Engineer: A tryptophan sits in a loop at the binding site of our target, a DUF1963 domain-containing protein from Bacillaceae.

The target reads: MDYQPVTSGDYRFEKIFSEDIDWEEIVDEENNTELGELYDDLCKDQGHKIGGYPFFTQTDPREWEEKYQQHDILLLQIDTDDSLNIMWGDSGVANFFIKKEDLLNLDFSNVIYNWDCY

The starting minibinder reads: QNFSELGFSEKEYEKILAEIAKLAQKFVPNQKPFELRQPLKKEDGYFTLTINPKGKTMKIRLDYFKDLN

Predicted structure:
């Protein structure tokens, strides 16, 4: 069982990693790949998923909405998907979050929803 | 933590997936609601939803994570 690392788009990301890390450092000079790009690829943050950590094209709305920070469970992420004719604006993504307590009680009345795009 | 680690019975799990399907159907922009067909296959670390009457399917990955709190 492989755990997904916290994604760079999750509002908690900066709390976990040292401020000394230079995410813009080039780590593959042949392809001009930044450390952050490599990290995001390894996280597999994009796509359709349940659980783990989200992908956003903008800032995680839980960062400024403190009452939503307890919504720590990614219930559903639906990405843009040409094969299914799903498009969130300009190639965006949608996310639904639920509190762990609400999920354990099968209470879906307080799910928060966000979508964004480029 | 993910859903498989929270100890849900099969019946509870089916309800969670049904609610997820409702969210997908309700909020996907510019899509007419089509039949969202169950069953979901949960054995392969992903779920499959049919969101198009032409038989196209969406694979939904199940990601495991550690609690950050």
């Amino acid at each position: 069982m492989d755990y997904q690392p916290v994604t760079s788009g999750d509002y908690r990301f900066e709390k976990i990693f040292s401020e000394d890390i230079d995410w813009e450092e080039i780590v593959d000079e042949e392809n001009n790949t930044e450390l952050g790009e490599l990290y995001d690829d390894l996280c597999k943050d994009q796509g359709h998923k349940i659980g783990g950590y989200p992908f956003f094209t903008q800032t995680d709305p839980r960062e400024w909405e403190e009452k939503y920070q307890q919504h720590d469970i990614l219930l559903l992420q639906i990405d843009t998907d040409d094969s299914l004719n799903i498009m969130w604006g300009d190639s965006g993504v949608a996310n639904f979050f639920i509190k762990k307590e609400d999920l354990l009680n099968l209470d879906f009345s307080n799910v928060i929803y966000n979508w964004d795009c480029y | 933590q993910n859903f498989s680690e929270l100890g849900f019975s099969e019946k509870e799990y089916e309800k969670i997936l049904a609610e997820i399907a409702k969210l997908a159907q309700k909020f996907v922009p510019n899509q007419k609601p089509f039949e969202l067909r169950q069953p979901l296959k949960k054995e392969d670390g992903y779920f499959t939803l049919t969101i198009n009457p032409k038989g196209k399917t969406m694979k939904i990955r199940l990601d495991y994570f550690k609690d950050l709190n």

How do they meet?

Analyst: The binder lays a helix across hydrophobic target residues, including L75, F96 and F108, a loop beside that tryptophan, W88, and a strand along H48 to I50. Nothing here is measured: structures and binding effects are all model predictions. Each candidate is compared with the parent, the best design so far.

Engineer: What about mutating the binder from F to Y at position 3, I to N at 51 and I to G at 60?

Analyst: That is predicted to bind worse. The tyrosine keeps target I50 and L103 but leaves I73 and L75. Both strand positions lose their hydrophobic contacts and the pose changes, so no single mutation can be blamed.

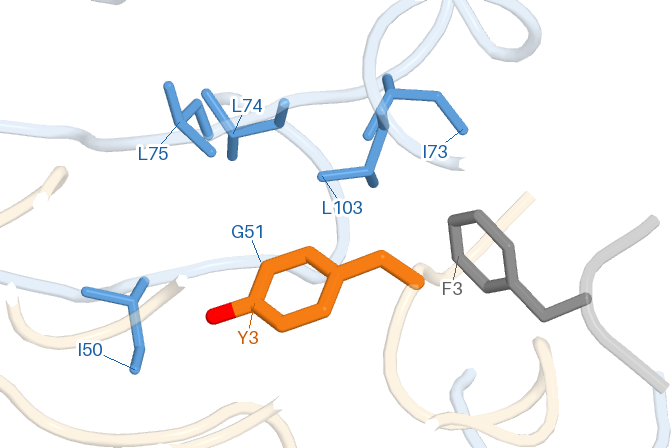
F to Y at position 3 near target I50 and L103, with the old side chain gray, the new orange and target residues blue. Each close-up shows one of several predicted models, with close polar atoms joined by dashes; the description keeps to bonds found in a majority of the models.

Engineer: And I to E at position 16?

Analyst: It is predicted to bind far worse, with no reliable pose. The helix isoleucine nestles among target L103, L106 and F108, where burying a charge is probably costly.

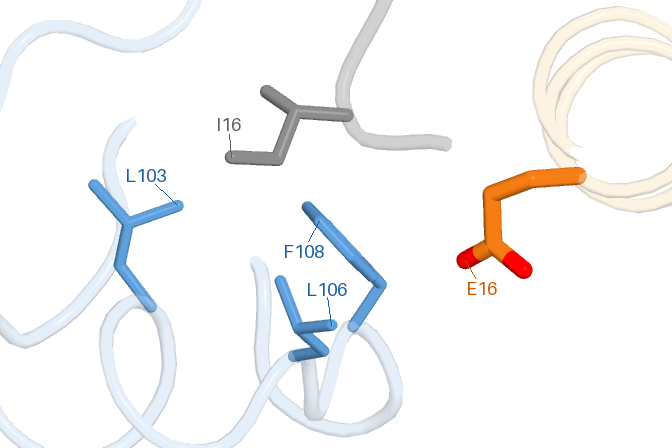
I to E at position 16, overlaid on the earlier pose by target L103, L106 and F108.

Engineer: P to L at position 29, R to Q at 61 and K to R at 66?

Analyst: The candidate comes out behind in the prediction. Position 29 loses target W88, and 66 its backbone hydrogen bond to Y53. The glutamine removes a like charge near target K49, but also gives up hydrogen bonds to the K44 and Q46 backbone.

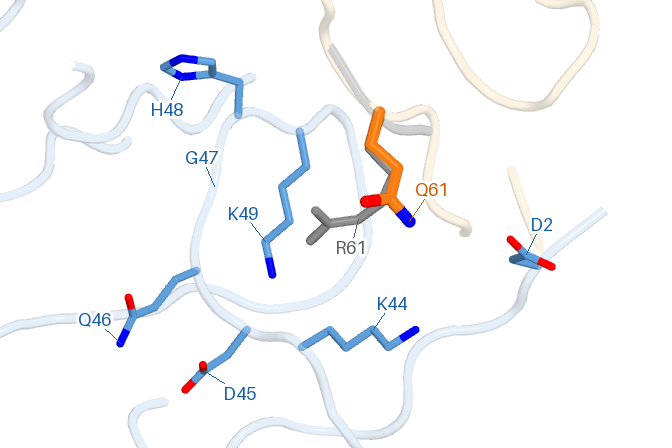
R to Q at position 61, with target K44, Q46 and K49.

Engineer: F to A at position 3, E to N at 12 and A to S at 24?

Analyst: This underperforms in silico. None of the new residues holds a steady contact. Losing the ring against target I50, I73, L75 and L103 may matter, but position 12 also lets go of L106.

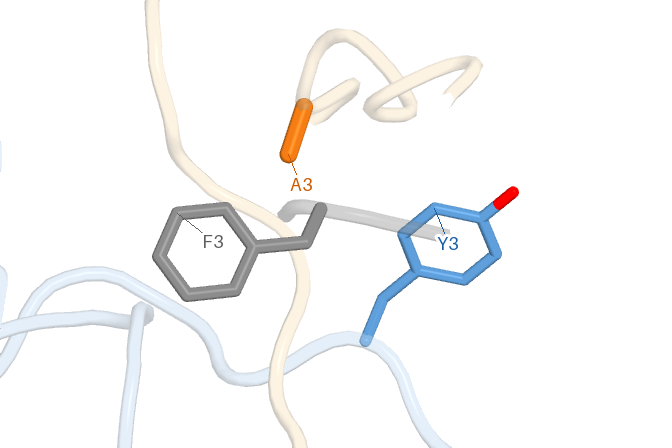
F to A at position 3, with target Y3.

Engineer: E to Y at position 12, L to F at 23 and K to N at 59?

Analyst: These are predicted to be very damaging, and no dependable pose emerges. The helix leucine rests against target L75 and F96, where a ring might crowd, though the other mutations could be responsible.

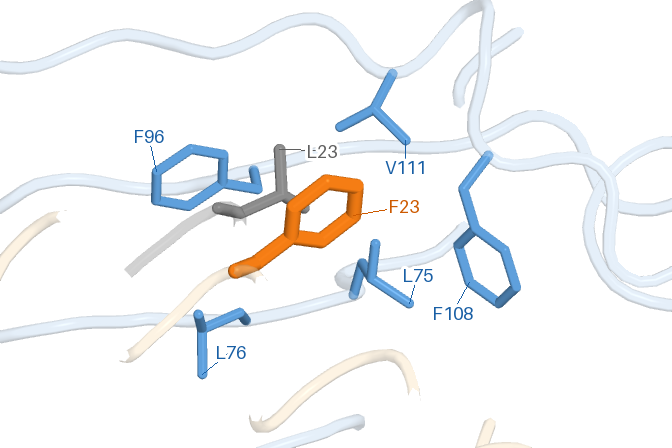
L to F at position 23, with target L75 and F96.

Engineer: Q to A at position 31, G to K at 55 and F to P at 65?

Analyst: The set is predicted to bind better and becomes the parent. Loop position 31 trades a hydrogen bond to the target's N85 backbone for nonpolar contact with I86. The pose shifts, and binder N30 now bonds to N85. Position 55 stays off the target, while 65 gives up G51 to Y53 and I73. Credit cannot be divided among them.

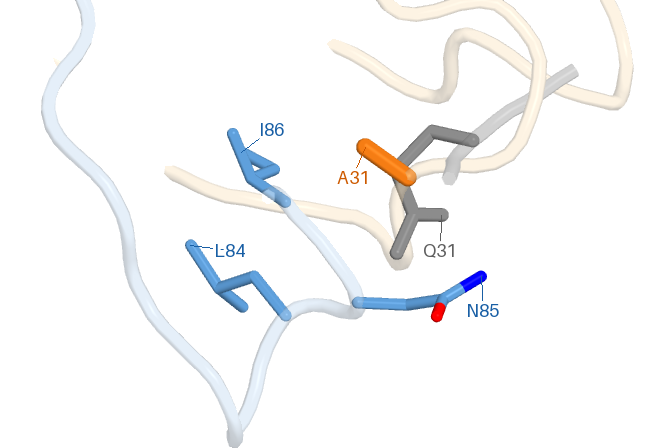
Q to A at position 31, with target L84, N85 and I86.

Engineer: From there, A to R at position 31?

Analyst: It falls far behind in the prediction. The contact with target I86 goes, as does the bond from binder N30 to N85. A long, charged side chain apparently cannot sit where the methyl group does.

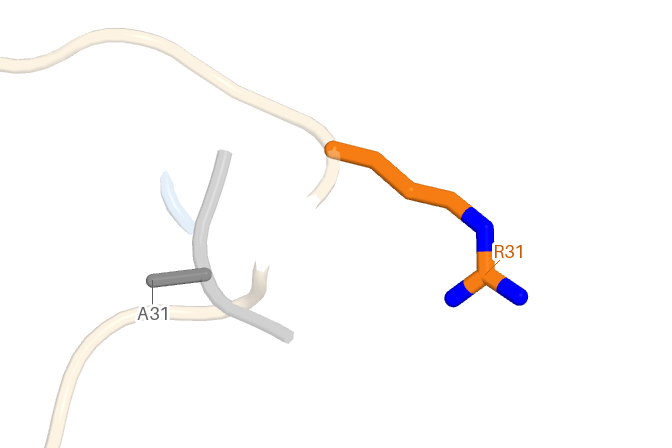
A to R at position 31, with no target residue close enough to draw.

Engineer: N to H at position 2, E to Y at 5 and A to K at 31?

Analyst: Predicted binding is much worse. The histidine gains a hydrogen bond to the target's I50 backbone, and the tyrosine meets target Y3 while removing a like charge near D2. But lysine loses I86, and the loop's bonds to L84 and N85 vanish. The resemblance to arginine suggests position 31 contributes.

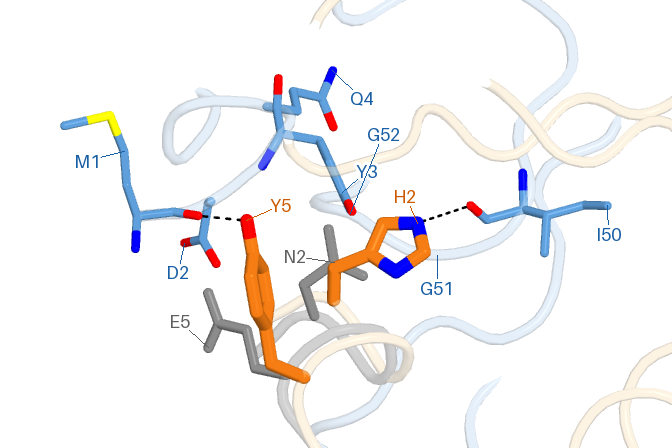
N to H at position 2 and E to Y at 5, with target D2, Y3 and I50.

Engineer: A to L at position 31?

Analyst: That underperforms badly in silico. Leucine also loses target I86, and the loop's backbone bonds to L84 and N85 break. Since leucine is uncharged, size looks like an obstacle in itself.

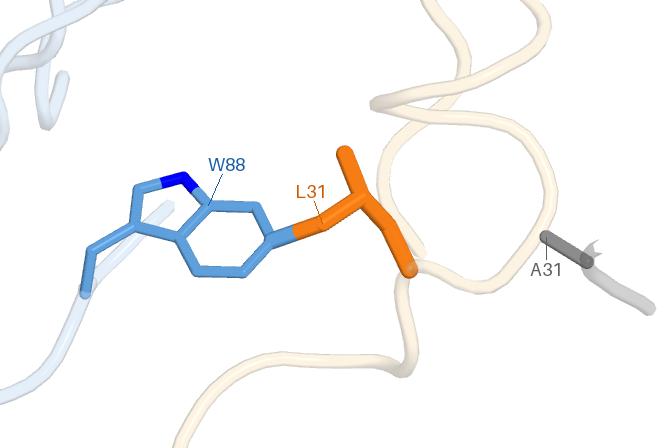
A to L at position 31, with target W88.

Engineer: Q to I at position 1, L to F at 17 and L to Y at 49?

Analyst: Together they are predicted to be strongly damaging. The isoleucine reaches target I73, but both leucines lie against target I50: the phenylalanine only grazes it, and the tyrosine turns to H48. Weaker packing around I50 is a plausible cause.

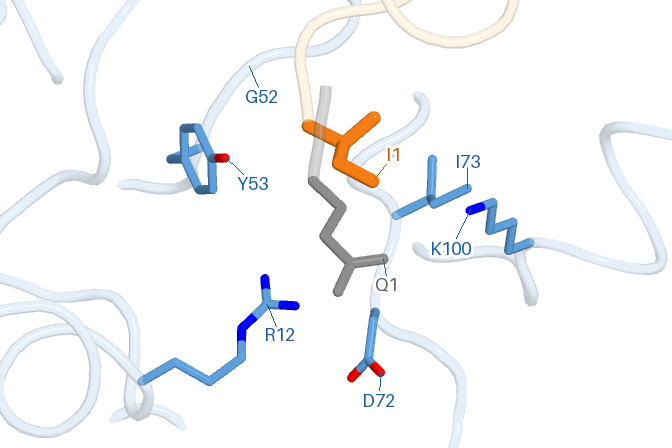
Q to I at position 1, with target G52, Y53 and I73.

Engineer: E to M at position 5, F to I at 8 and K to T at 15?

Analyst: They are predicted to be tolerated, without a gain, so the parent stays. Position 8 loosens its hold on target L103 and L104, while methionine meets Y3 and threonine meets L106. These may offset each other.

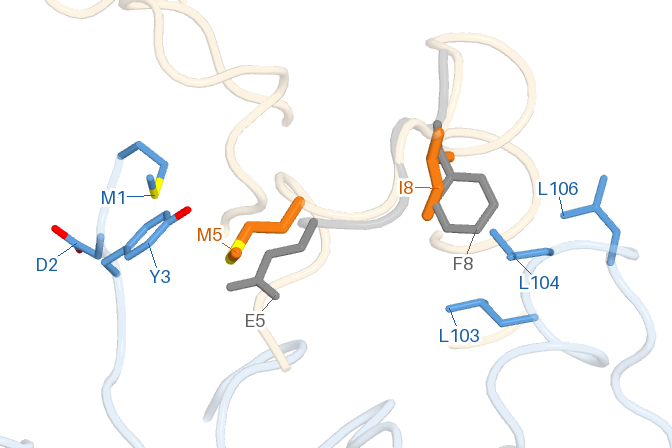
F to I at position 8 and E to M at 5, with target Y3, L103 and L104.

Engineer: F to E at position 27?

Analyst: It comes out about level in the prediction and is not kept. Glutamate lies against target F96 and Y113 as the ring does. Perhaps this spot is exposed enough for the charge to stay in water.

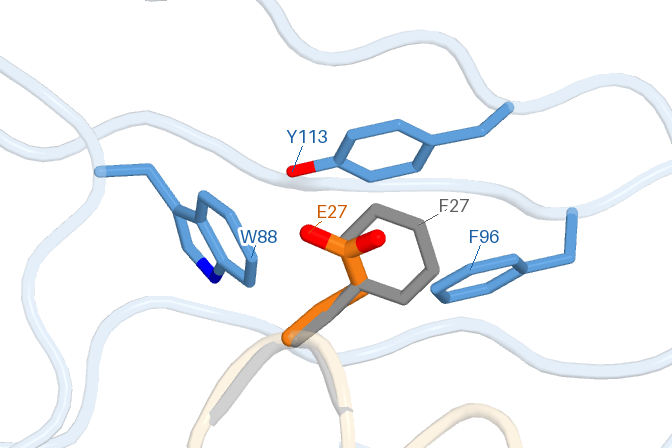
F to E at position 27, with target F96 and Y113.

Engineer: N to H at position 2, I to S at 20 and L to V at 23?

Analyst: The combination is predicted to bind worse. Histidine bonds to the target's G52 backbone, and valine keeps F96. Serine, though, loses I50 and only brushes L75 and L76, probably leaving that hydrophobic patch poorly covered.

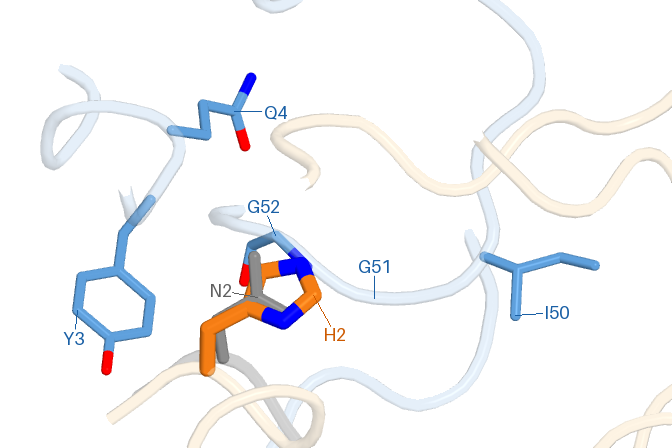
N to H at position 2, with target I50, G51 and G52.

Engineer: F to L at position 3?

Analyst: It far outperforms the parent in silico and replaces it. Leucine keeps target I50 and G51 but leaves I73, L75 and L103, while binder N2 gains a hydrogen bond to the target's Q4 backbone. The contacts hardly explain so large a gain; a smaller hydrophobic side chain may let the terminus settle better.

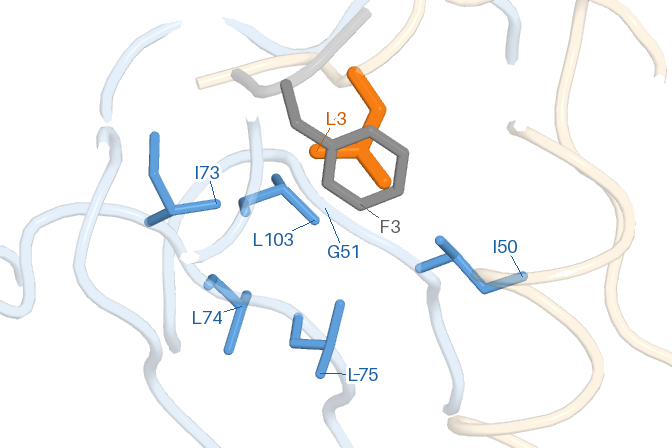
F to L at position 3, with target I50, G51 and I73.

Engineer: A to G at position 31?

Analyst: This is predicted to bind far worse. Without the methyl group, contact with target I86 disappears. The pose shifts, and binder L3 leaves I50. Glycine may be both too small and too flexible.

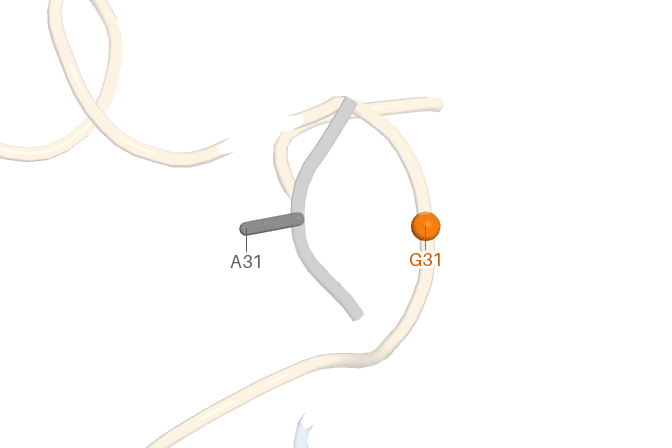
A to G at position 31, with no target residue close enough to draw.

Engineer: N to V at position 30, A to Q at 31 and P to L at 39?

Analyst: The prediction puts this far behind. Position 30 loses its bond to target N85, 31 leaves I86, and 39 leaves D2. It fits a preference for alanine at 31 without isolating it.

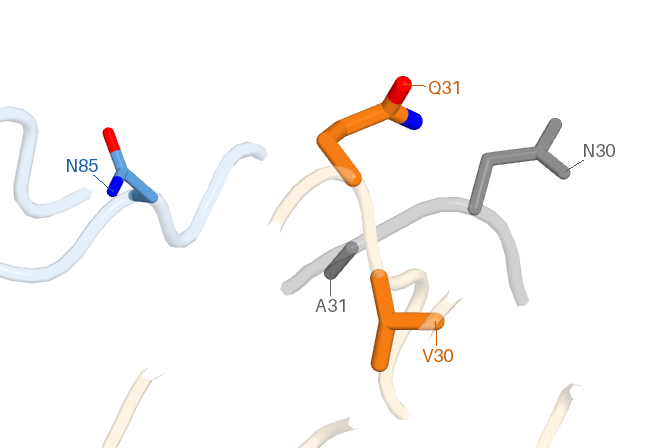
A to Q at position 31 and N to V at 30, with target N85.

Engineer: L to Y at position 6, V to M at 28 and F to V at 34?

Analyst: That is predicted to be highly damaging. Tyrosine settles against target L103, but methionine loses W88 and valine no longer reaches L84. The pose shifts too, so the cause is unresolved.

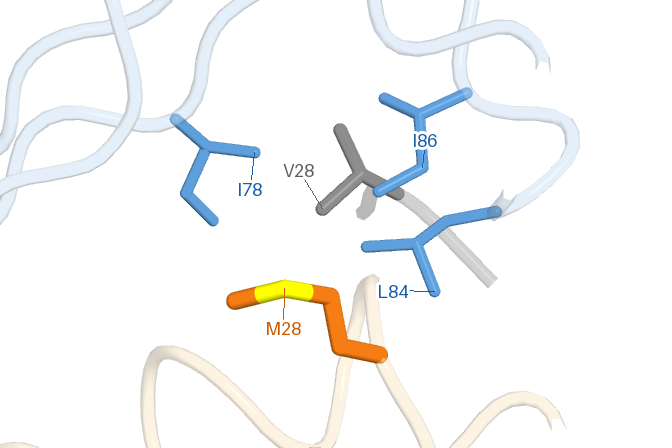
V to M at position 28, with target I78, L84 and I86.

Engineer: Which design is best overall?

Analyst: The one carrying F to L at position 3, Q to A at 31, G to K at 55 and F to P at 65. It is predicted to bind far better than the start, with a confidently modelled interface.

Its sequence is: QNLSELGFSEKEYEKILAEIAKLAQKFVPNAKPFELRQPLKKEDGYFTLTINPKKKTMKIRLDYPKDLN

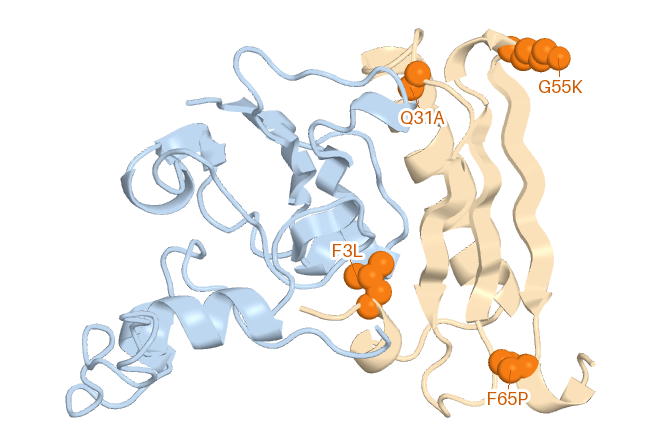
The final complex, target pale blue and binder pale orange, with side chains that differ from the start as orange spheres.

Engineer: What does this target want from a binder?

Analyst: The predictions favor leucine over phenylalanine at binder position 3, against target I50 and G51, and a hydrophobic residue at 16, among L103, L106 and F108. At 31 they favor alanine against I86, with the neighboring backbone bonded to L84 and N85. Less certainly, since the evidence comes from combined mutations, they favor keeping binder L17, I20, L23, V28, F34 and L49 on the hydrophobic surface. Position 27 accepts glutamate as well as phenylalanine. They argue against negative charge at 16, and against either glycine or a bulky side chain at 31.